Side-chain changes in a minibinder against a putative 3-hydroxybutyryl-CoA dehydrogenase

Target sequence: MTTVAIIGAGPLGRRLALGAARAGFRVLLEDVMPGNLHHARERMRQELGPEALPSVGFVSSIEDAVREADLVIDCVPDELESKLEILWLVDRMAPPRTVIATPTTNLSIADLASCTNRPEKCIAIADSQLGLAAGADVVLCAGPATSEETVALVCDFWRKLGFEAAVERSQA

Starting binder, 71 residues: SPSPWEQLSEPLRELALRTMKEKFGKTEEEVRAMSPEERAELIDANMDKLTPAELAALHAFVKAVEAEENQ

Here is the predicted structure of the unmutated complex.
């Protein structure tokens, strides 16, 4: 079973967590704000049946979210310092195998990945509209170092959520 | 073709330059004039003032500049 950690329990993070849980993933949804986690838990209870809800964990630390994750999606603000901070934390705390998918329409995946010790495991979700613009395909942006295994894992995640992923790769 | 420094995105370059000014009191030109050893010492001496994002941007700057010096 693939474990997915979602960092940030705002609207995007909650929609991703709901979709991932319905698709059969083990989900860890993180937020530092207790109120955000409470709201997310109540929303999930209403939307998921009793069989699927136990597959979602609600945690208040990055380390607890990522230590057993196969995939991390950071739904933090799309600003350079916020992304670099979260990537630094995730890179240090997640297992070496962990893939990082980062939603961004404003930042360079080449830059972000180069600031980690796992650039081959980093990929951008270049379309922040997933789930908010129903029926839209997902666009992924692979950096110059992103491995084909990383691309395949993230494409499989979206496919299981019911979306086709279009992949764009930066030239080296 | 663009130099290694020019290949970095504008936001990352701006963060590096702002950090040098605000945390070191130095311009890009002053830091470029340093040796690799002096740059490492400058960062180490100021580590307690740097956020992870600022440190990442400085490392990107140093890597780019030293790649240019070796071309």
């Amino acid at each position: 079973m693939t474990t997915v950690a979602i960092i940030g329990a705002g609207p995007l993070g909650r929609r991703l967590a709901l979709g991932a849980a319905r698709a059969g993933f083990r989900v860890l949804l993180e937020d530092v704000m207790p109120g955000n986690l409470h709201h997310a838990r109540e929303r999930m209870r209403q939307e998921l049946g009793p069989e699927a809800l136990p597959s979602v964990g609600f945690v208040s630390s990055i380390e607890d979210a990522v230590r057993e994750a196969d995939l991390v999606i950071d739904c933090v603000p799309d600003e350079l310092e916020s992304k670099l901070e979260i990537l630094w934390l995730v890179d240090r705390m997640a297992p070496p195998r962990t893939v990082i998918a980062t939603p961004t329409t404003n930042l360079s995946i080449a830059d972000l990945a180069s600031c980690t010790n796992r650039p081959e495991k980093c990929i951008a979700i270049a379309d922040s509209q997933l789930g908010l613009a129903a029926g839209a395909d997902v666009v992924l942006c692979a950096g110059p170092a992103t491995s084909e295994e990383t691309v395949a894992l993230v494409c499989d995640f979206w496919r299981k959520l019911g979306f086709e992923a279009a992949v764009e790769r930066s030239q080296a | 073709s663009p130099s290694p420094w020019e290949q970095l995105s504008e936001p990352l370059r701006e963060l590096a330059l702002r950090t040098m000014k605000e945390k070191f009191g130095k311009t890009e030109e002053e830091v470029r004039a340093m040796s690799p050893e002096e740059r490492a010492e400058l960062i180490d001496a100021n580590m307690d003032k740097l956020t992870p994002a600022e440190l990442a941007a400085l490392h990107a700057f140093v890597k780019a500049v030293e790649a240019e010096e070796n071309q």

The site on the dehydrogenase comprised helical residues Leu80, Glu81, Leu84, Glu85, Trp88, Asp111, Ala113, Ser114 and Cys115, and loop residues Thr116, Asn117 and Pro119. All structures and binding changes here came from computational prediction, not from experiment.

In the starting binder, loop residue Ser9 hydrogen-bonded to target Asp111. From helix 1, Leu12 lay against Leu80 and Asp111, Leu15 lay against Leu80 and Glu81, and Arg18 formed a salt bridge with Glu81. From helix 4, Pro52 met Glu85 and Trp88, Ala53 met Glu81 and Leu84, and Ala56 met Leu84 and Cys115, while Glu54 sat near the like-charged Glu81. All changes were made in the binder, each step starting from the current lead, the best design up to that point.

Step 1. With p.Lys21Arg and p.His59Phe, predicted affinity was higher. Position 21, in helix 1, had no stable contact with the target as either residue. In helix 4, His59 had none either, but Phe59 settled against target Trp88, Cys115, Thr116 and Asn117. A nonpolar ring probably suited this surface better than a polar imidazole, although the two changes were not separated here. Binder Lys63 also gained a hydrogen bond to the Thr116 backbone, Glu54 no longer sat close to Glu81, and Leu15 lost contact with Leu80. Both changes were carried forward.

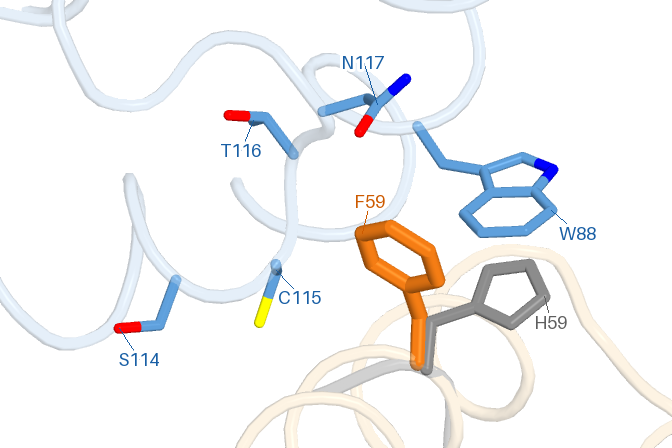
The p.His59Phe change by target Trp88, Cys115, Thr116 and Asn117, with the old binder laid onto the new pose, the old side chain gray, the new one orange and target residues blue. Throughout, dashed lines are the polar contacts of just the one model drawn; a bond that most other predictions lack is treated as absent in the text.

Step 2. The single change p.Phe59Val was expected to hurt. Valine kept none of the ring's contacts with target Trp88, Cys115, Thr116 and Asn117. Being hydrophobic was apparently not enough, and the position seemed to need the reach and broad face of phenylalanine. Phe59 stayed.

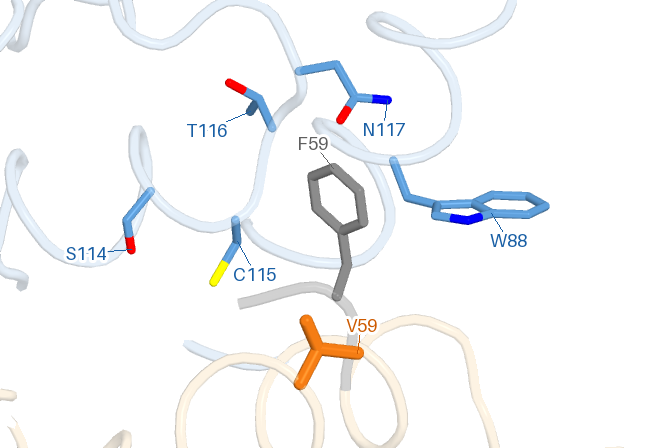
The p.Phe59Val change with target Trp88, Cys115, Thr116 and Asn117.

Step 3. When p.Leu12Tyr and p.Leu15Lys were made in helix 1, the modelled interface deteriorated sharply. Leu12 had touched target Asp111 and Cys115, and Tyr12 added Leu80, Leu84 and Leu112. Leu15 had rested on Glu81, whereas Lys15 formed a salt bridge with it and touched Leu84. However, binder Arg18 lost its own bridge to Glu81, and Ala56 lost Cys115. The lysine may merely have displaced an existing ion pair, and the tyrosine may have crowded its leucine-rich surroundings. Neither change was kept.

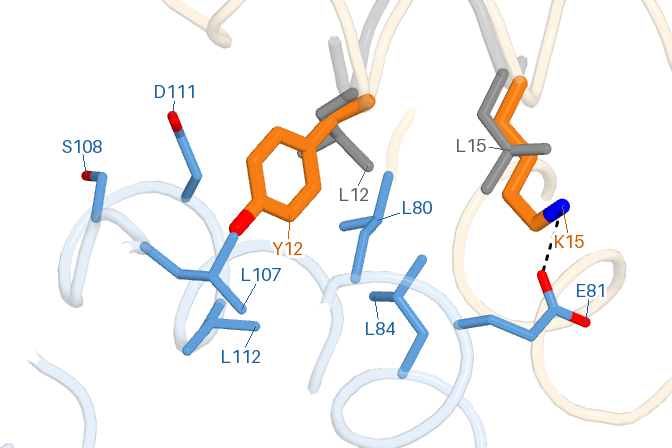
The p.Leu12Tyr and p.Leu15Lys changes among target Leu80, Glu81, Leu84, Asp111 and Leu112.

Step 4. The variant with p.Leu55Met was predicted to bind more tightly. This helix 4 position lay against target Trp88 both before and after, so no new partner explained the gain. Methionine's flexible, unbranched chain and polarizable sulfur may have fitted the indole ring better. This variant became the current lead.

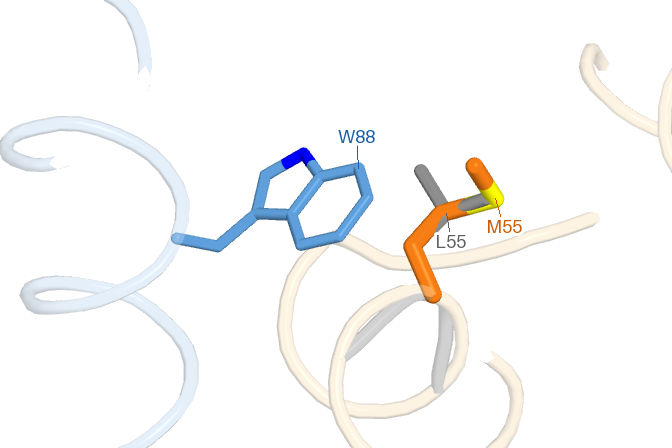
The p.Leu55Met change beside target Trp88.

Step 5. Combining p.Leu8Lys with p.Phe59His gave a much lower predicted affinity. Loop residue Leu8 had only grazed target Asp111 and Ser114, and Lys8 similarly grazed Ser108 and Asp111. Histidine at 59 gave up all of the phenylalanine's contacts, from Trp88 to Asn117. That loss agreed with step 2, though the lysine may have added to the damage. The current lead was unchanged.

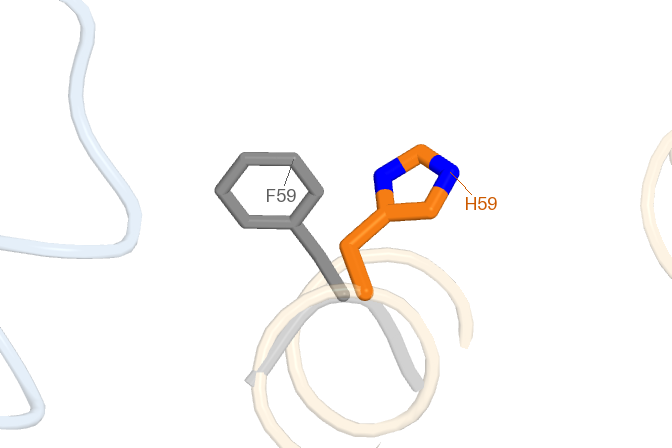
The p.Phe59His change, with the old binder laid onto the new pose and no target residue near enough to draw.

Step 6. The pair p.Ala53Tyr and p.Ala56Ile was expected to hurt badly. In helix 4 of the current lead, Ala53 touched target Glu81, and Ala56 nestled against Leu84, Trp88 and Cys115. The variant could not be placed reliably on the target, so its contacts were unknown. Either larger side chain might have held the helix away from the surface. Both alanines were retained.

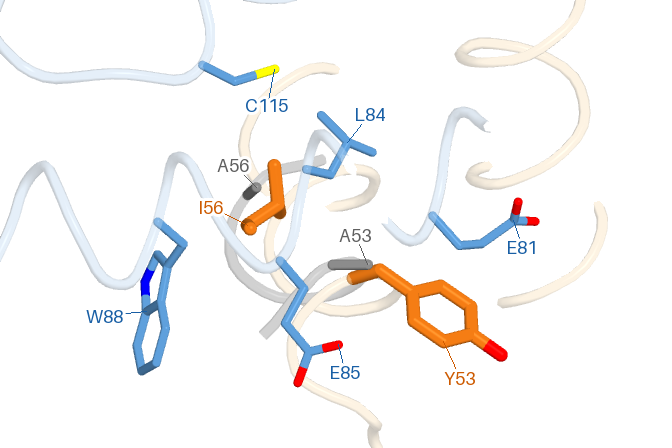
The p.Ala53Tyr and p.Ala56Ile changes with target Glu81, Leu84, Trp88 and Cys115.

Step 7. With p.Leu15Asn and p.Ala56Ile, the binder was predicted to bind far more weakly. Its placement was again uncertain. Ile56 was common to this step and the previous one, which suggested that a branched side chain fitted poorly by target Leu84, Trp88 and Cys115. Swapping Leu15, which lay on Glu81, for a shorter polar residue could also have contributed. The pair was dropped.

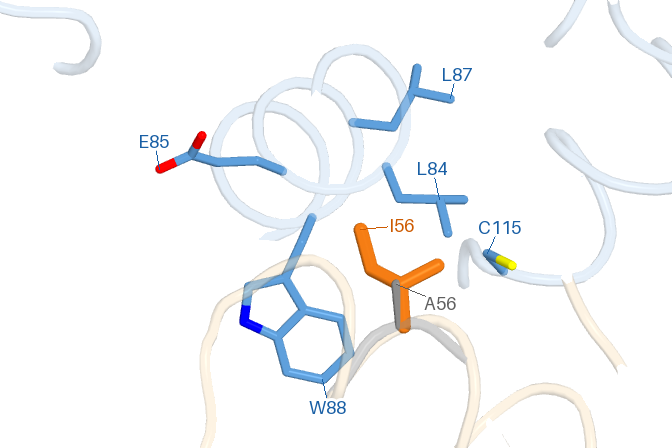
The p.Ala56Ile change, with the variant laid onto the earlier pose near target Leu84, Trp88 and Cys115.

Step 8. Predicted affinity fell steeply with p.Leu8Met and p.Met55Leu. Met8 only brushed target Asp111, Leu55 still touched Trp88, and binder Ala60 lost its contact with Cys115. Undoing step 4 presumably cost something, but the size of the drop hinted that Leu8 mattered too, for reasons its faint contacts did not reveal. Leu8 and Met55 remained.

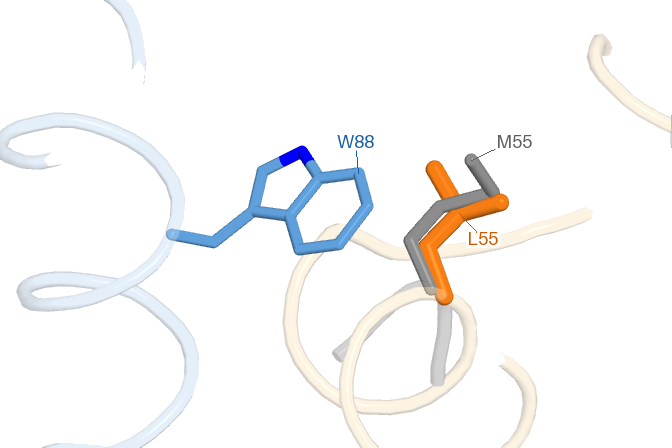
The p.Met55Leu change next to target Trp88.

Step 9. After p.Ala16Ile in helix 1 and p.Ser35Thr in a loop, the modelled interface improved. Neither position made a lasting contact with the target, before or after. Elsewhere, binder Leu15 gained Leu80, Ala53 gained Leu84 and Lys63 came to rest on Ser114, while Ala56 lost Cys115. The effect was probably indirect, perhaps a small shift in how the helices sat, and could not be assigned to one change. Both entered the current lead.

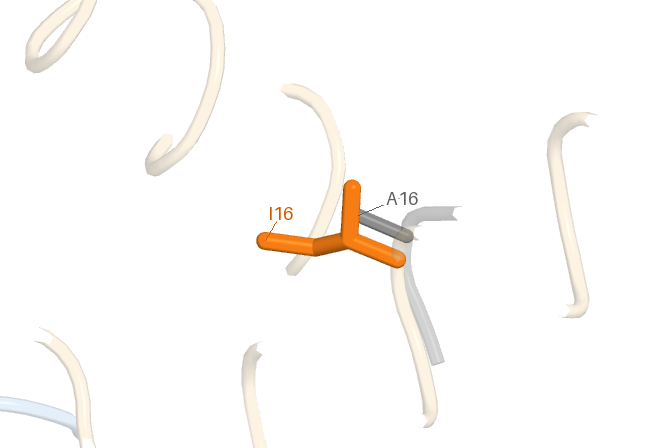
The p.Ala16Ile change, with no target residue close enough to be shown.

Step 10. Introducing p.Leu12Lys and p.Ala56Ser lowered predicted affinity greatly. Leu12 had lain against target Asp111 and Cys115, and Ala56 against Leu84 and Trp88, but the variant had no trustworthy pose. Both changes put polar groups where nonpolar ones had been packed, and the cost of shedding water may have outweighed any attraction between lysine and Asp111. Neither was adopted.

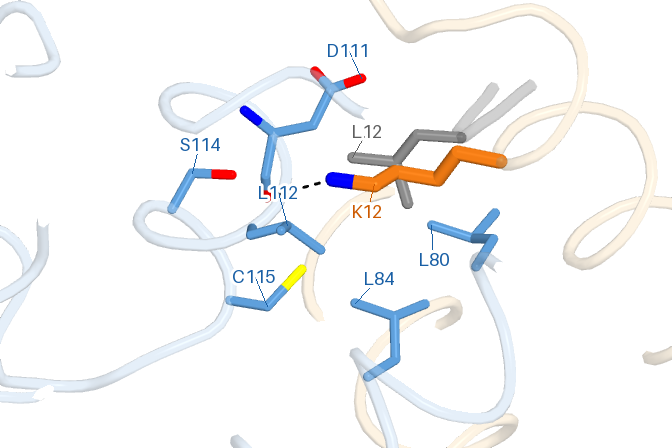
The p.Leu12Lys change amid target Leu80, Leu84, Asp111 and Cys115.

Step 11. A variant bearing p.Met55Val and p.Lys63Tyr was predicted to bind more weakly. Val55 still reached target Trp88. Lys63, in helix 4, had rested on Ser114 and hydrogen-bonded to the backbone of Ser114 and Thr116, whereas Tyr63 made a hydrogen bond to Asn117 instead. Binder Ala56 also lost Leu84, and Phe59 lost Cys115 and Thr116. Lysine's flexible amine likely suited the backbone carbonyls better than a rigid phenol, though the shorter valine could have shared the blame. The current lead stood.

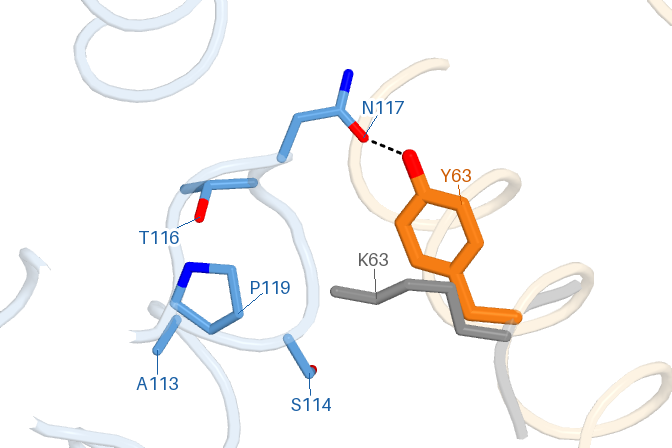
The p.Lys63Tyr change near target Ser114, Thr116 and Asn117.

Step 12. The modelled interface deteriorated markedly under p.Met55Gly and p.Ala56Leu. Gly55 lost the contact with target Trp88. Leu56 kept Leu84 and Trp88 and added Cys115, but binder Phe59 lost Cys115, Thr116 and Asn117, and Glu54 again approached Glu81. Glycine may have loosened helix 4, or leucine may have wedged it out of position. Both were discarded.

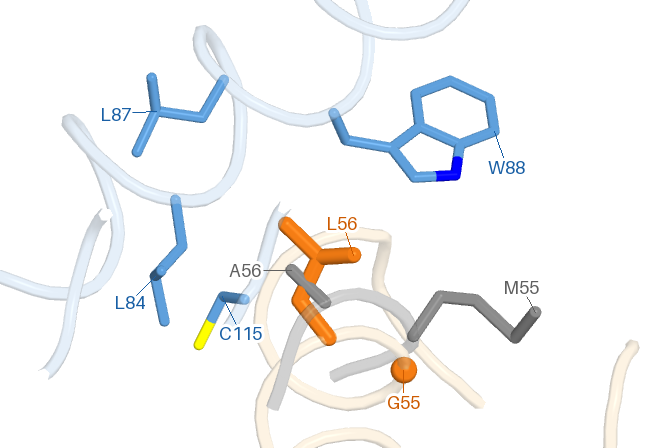
The p.Met55Gly and p.Ala56Leu changes with target Leu84, Trp88 and Cys115.

Step 13. Together, p.Ser9Gln and p.Leu12Arg were expected to hurt severely. Ser9 had bonded to target Asp111 through both backbone and side chain, and Leu12 had packed against Asp111 and Cys115. No dependable pose emerged for the variant. Glutamine may have been too long to reproduce the serine's geometry, and arginine, like tyrosine and lysine earlier, may have been too long or polar for position 12. The original residues were kept.

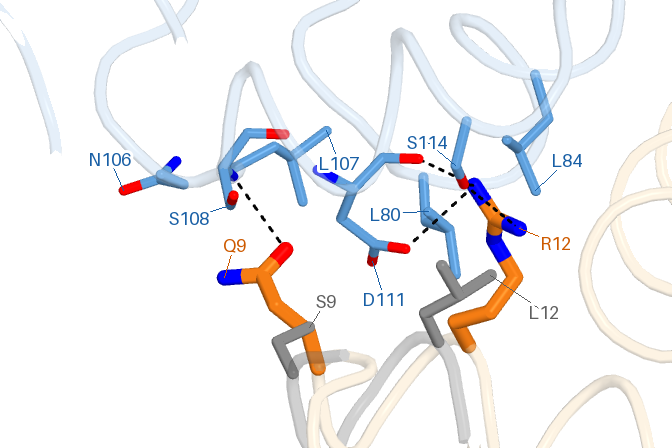
The p.Ser9Gln and p.Leu12Arg changes around target Leu80, Leu84, Asp111 and Ser114.

Step 14. With p.Pro52Phe in helix 4, predicted affinity was essentially unchanged. Phenylalanine preserved the proline's contacts with target Glu85 and Trp88 and added Leu89. The position evidently had room for a ring, but the extra contact brought no clear benefit, so Pro52 stayed.

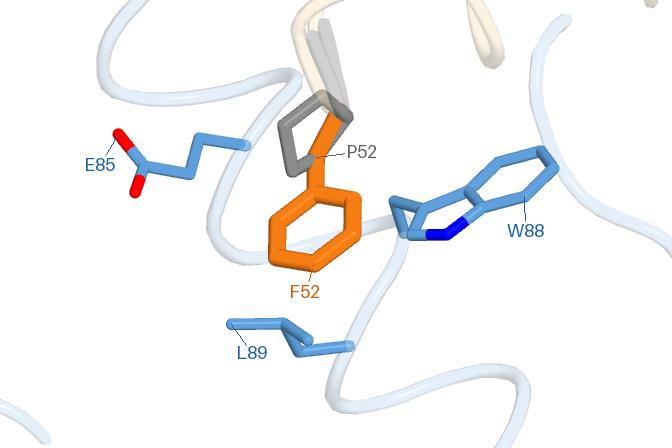
The p.Pro52Phe change by target Glu85, Trp88 and Leu89.

Step 15. Predicted affinity was lower with p.Ala57Val. Both residues only skimmed target Leu84 and Cys115, but binder Ala60 and Lys63 no longer packed against Ser114. Valine, which is branched and less suited to helices than alanine, may have disturbed this stretch of helix 4. Ala57 was retained.

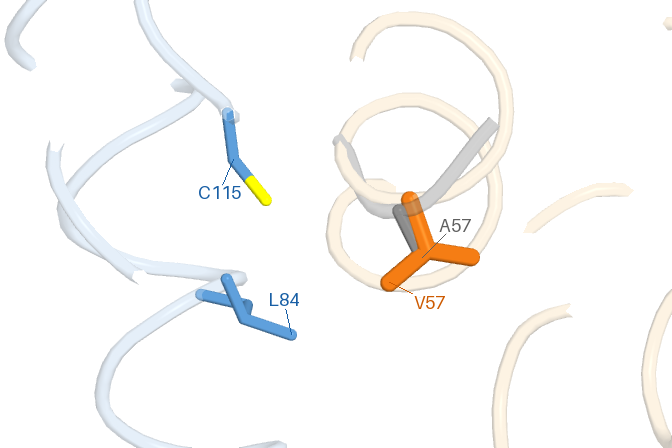
The p.Ala57Val change alongside target Leu84 and Cys115.

The best design overall came from step 9 and carried p.Ala16Ile, p.Lys21Arg, p.Ser35Thr, p.Leu55Met and p.His59Phe. It was predicted to bind much more tightly than the starting binder, and its interface was modelled with confidence.

Final binder: SPSPWEQLSEPLRELILRTMREKFGKTEEEVRAMTPEERAELIDANMDKLTPAEMAALFAFVKAVEAEENQ

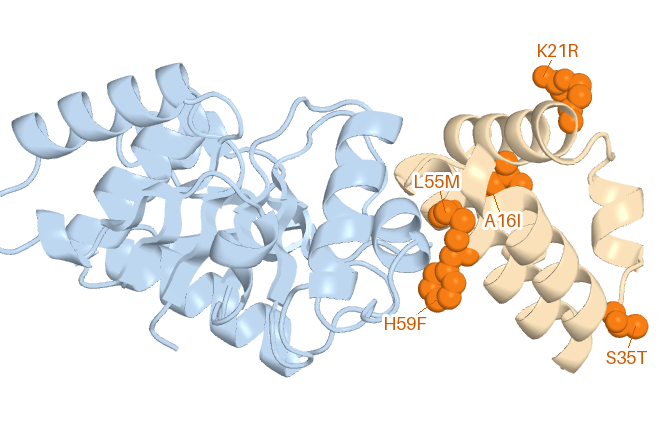
The whole final complex, with the target pale blue, the binder pale orange and side chains that differ from the start as orange spheres.

The predictions favored a binder whose helix 4 lay closely along target Leu84, Trp88 and Cys115. The clearest preferences were phenylalanine at binder position 59, spanning Trp88 and the loop at Thr116 and Asn117, and methionine at 55 against Trp88. Alanines at 53, 56, 57 and 60 accompanied this close fit, and Lys63 bonded to the backbone of Ser114 and Thr116. Position 52 accepted proline or phenylalanine. Across the site, the favored design kept Ser9 bonded to Asp111, leucines at 8, 12 and 15, and Arg18 paired with Glu81.

The predictions disfavored valine at 57 or 59. They also argued against histidine at 59, bulky or polar residues at 56, and long polar or charged residues at 12, though that evidence came from paired changes. Added contacts did not by themselves improve a design, especially when they came at the expense of existing ones.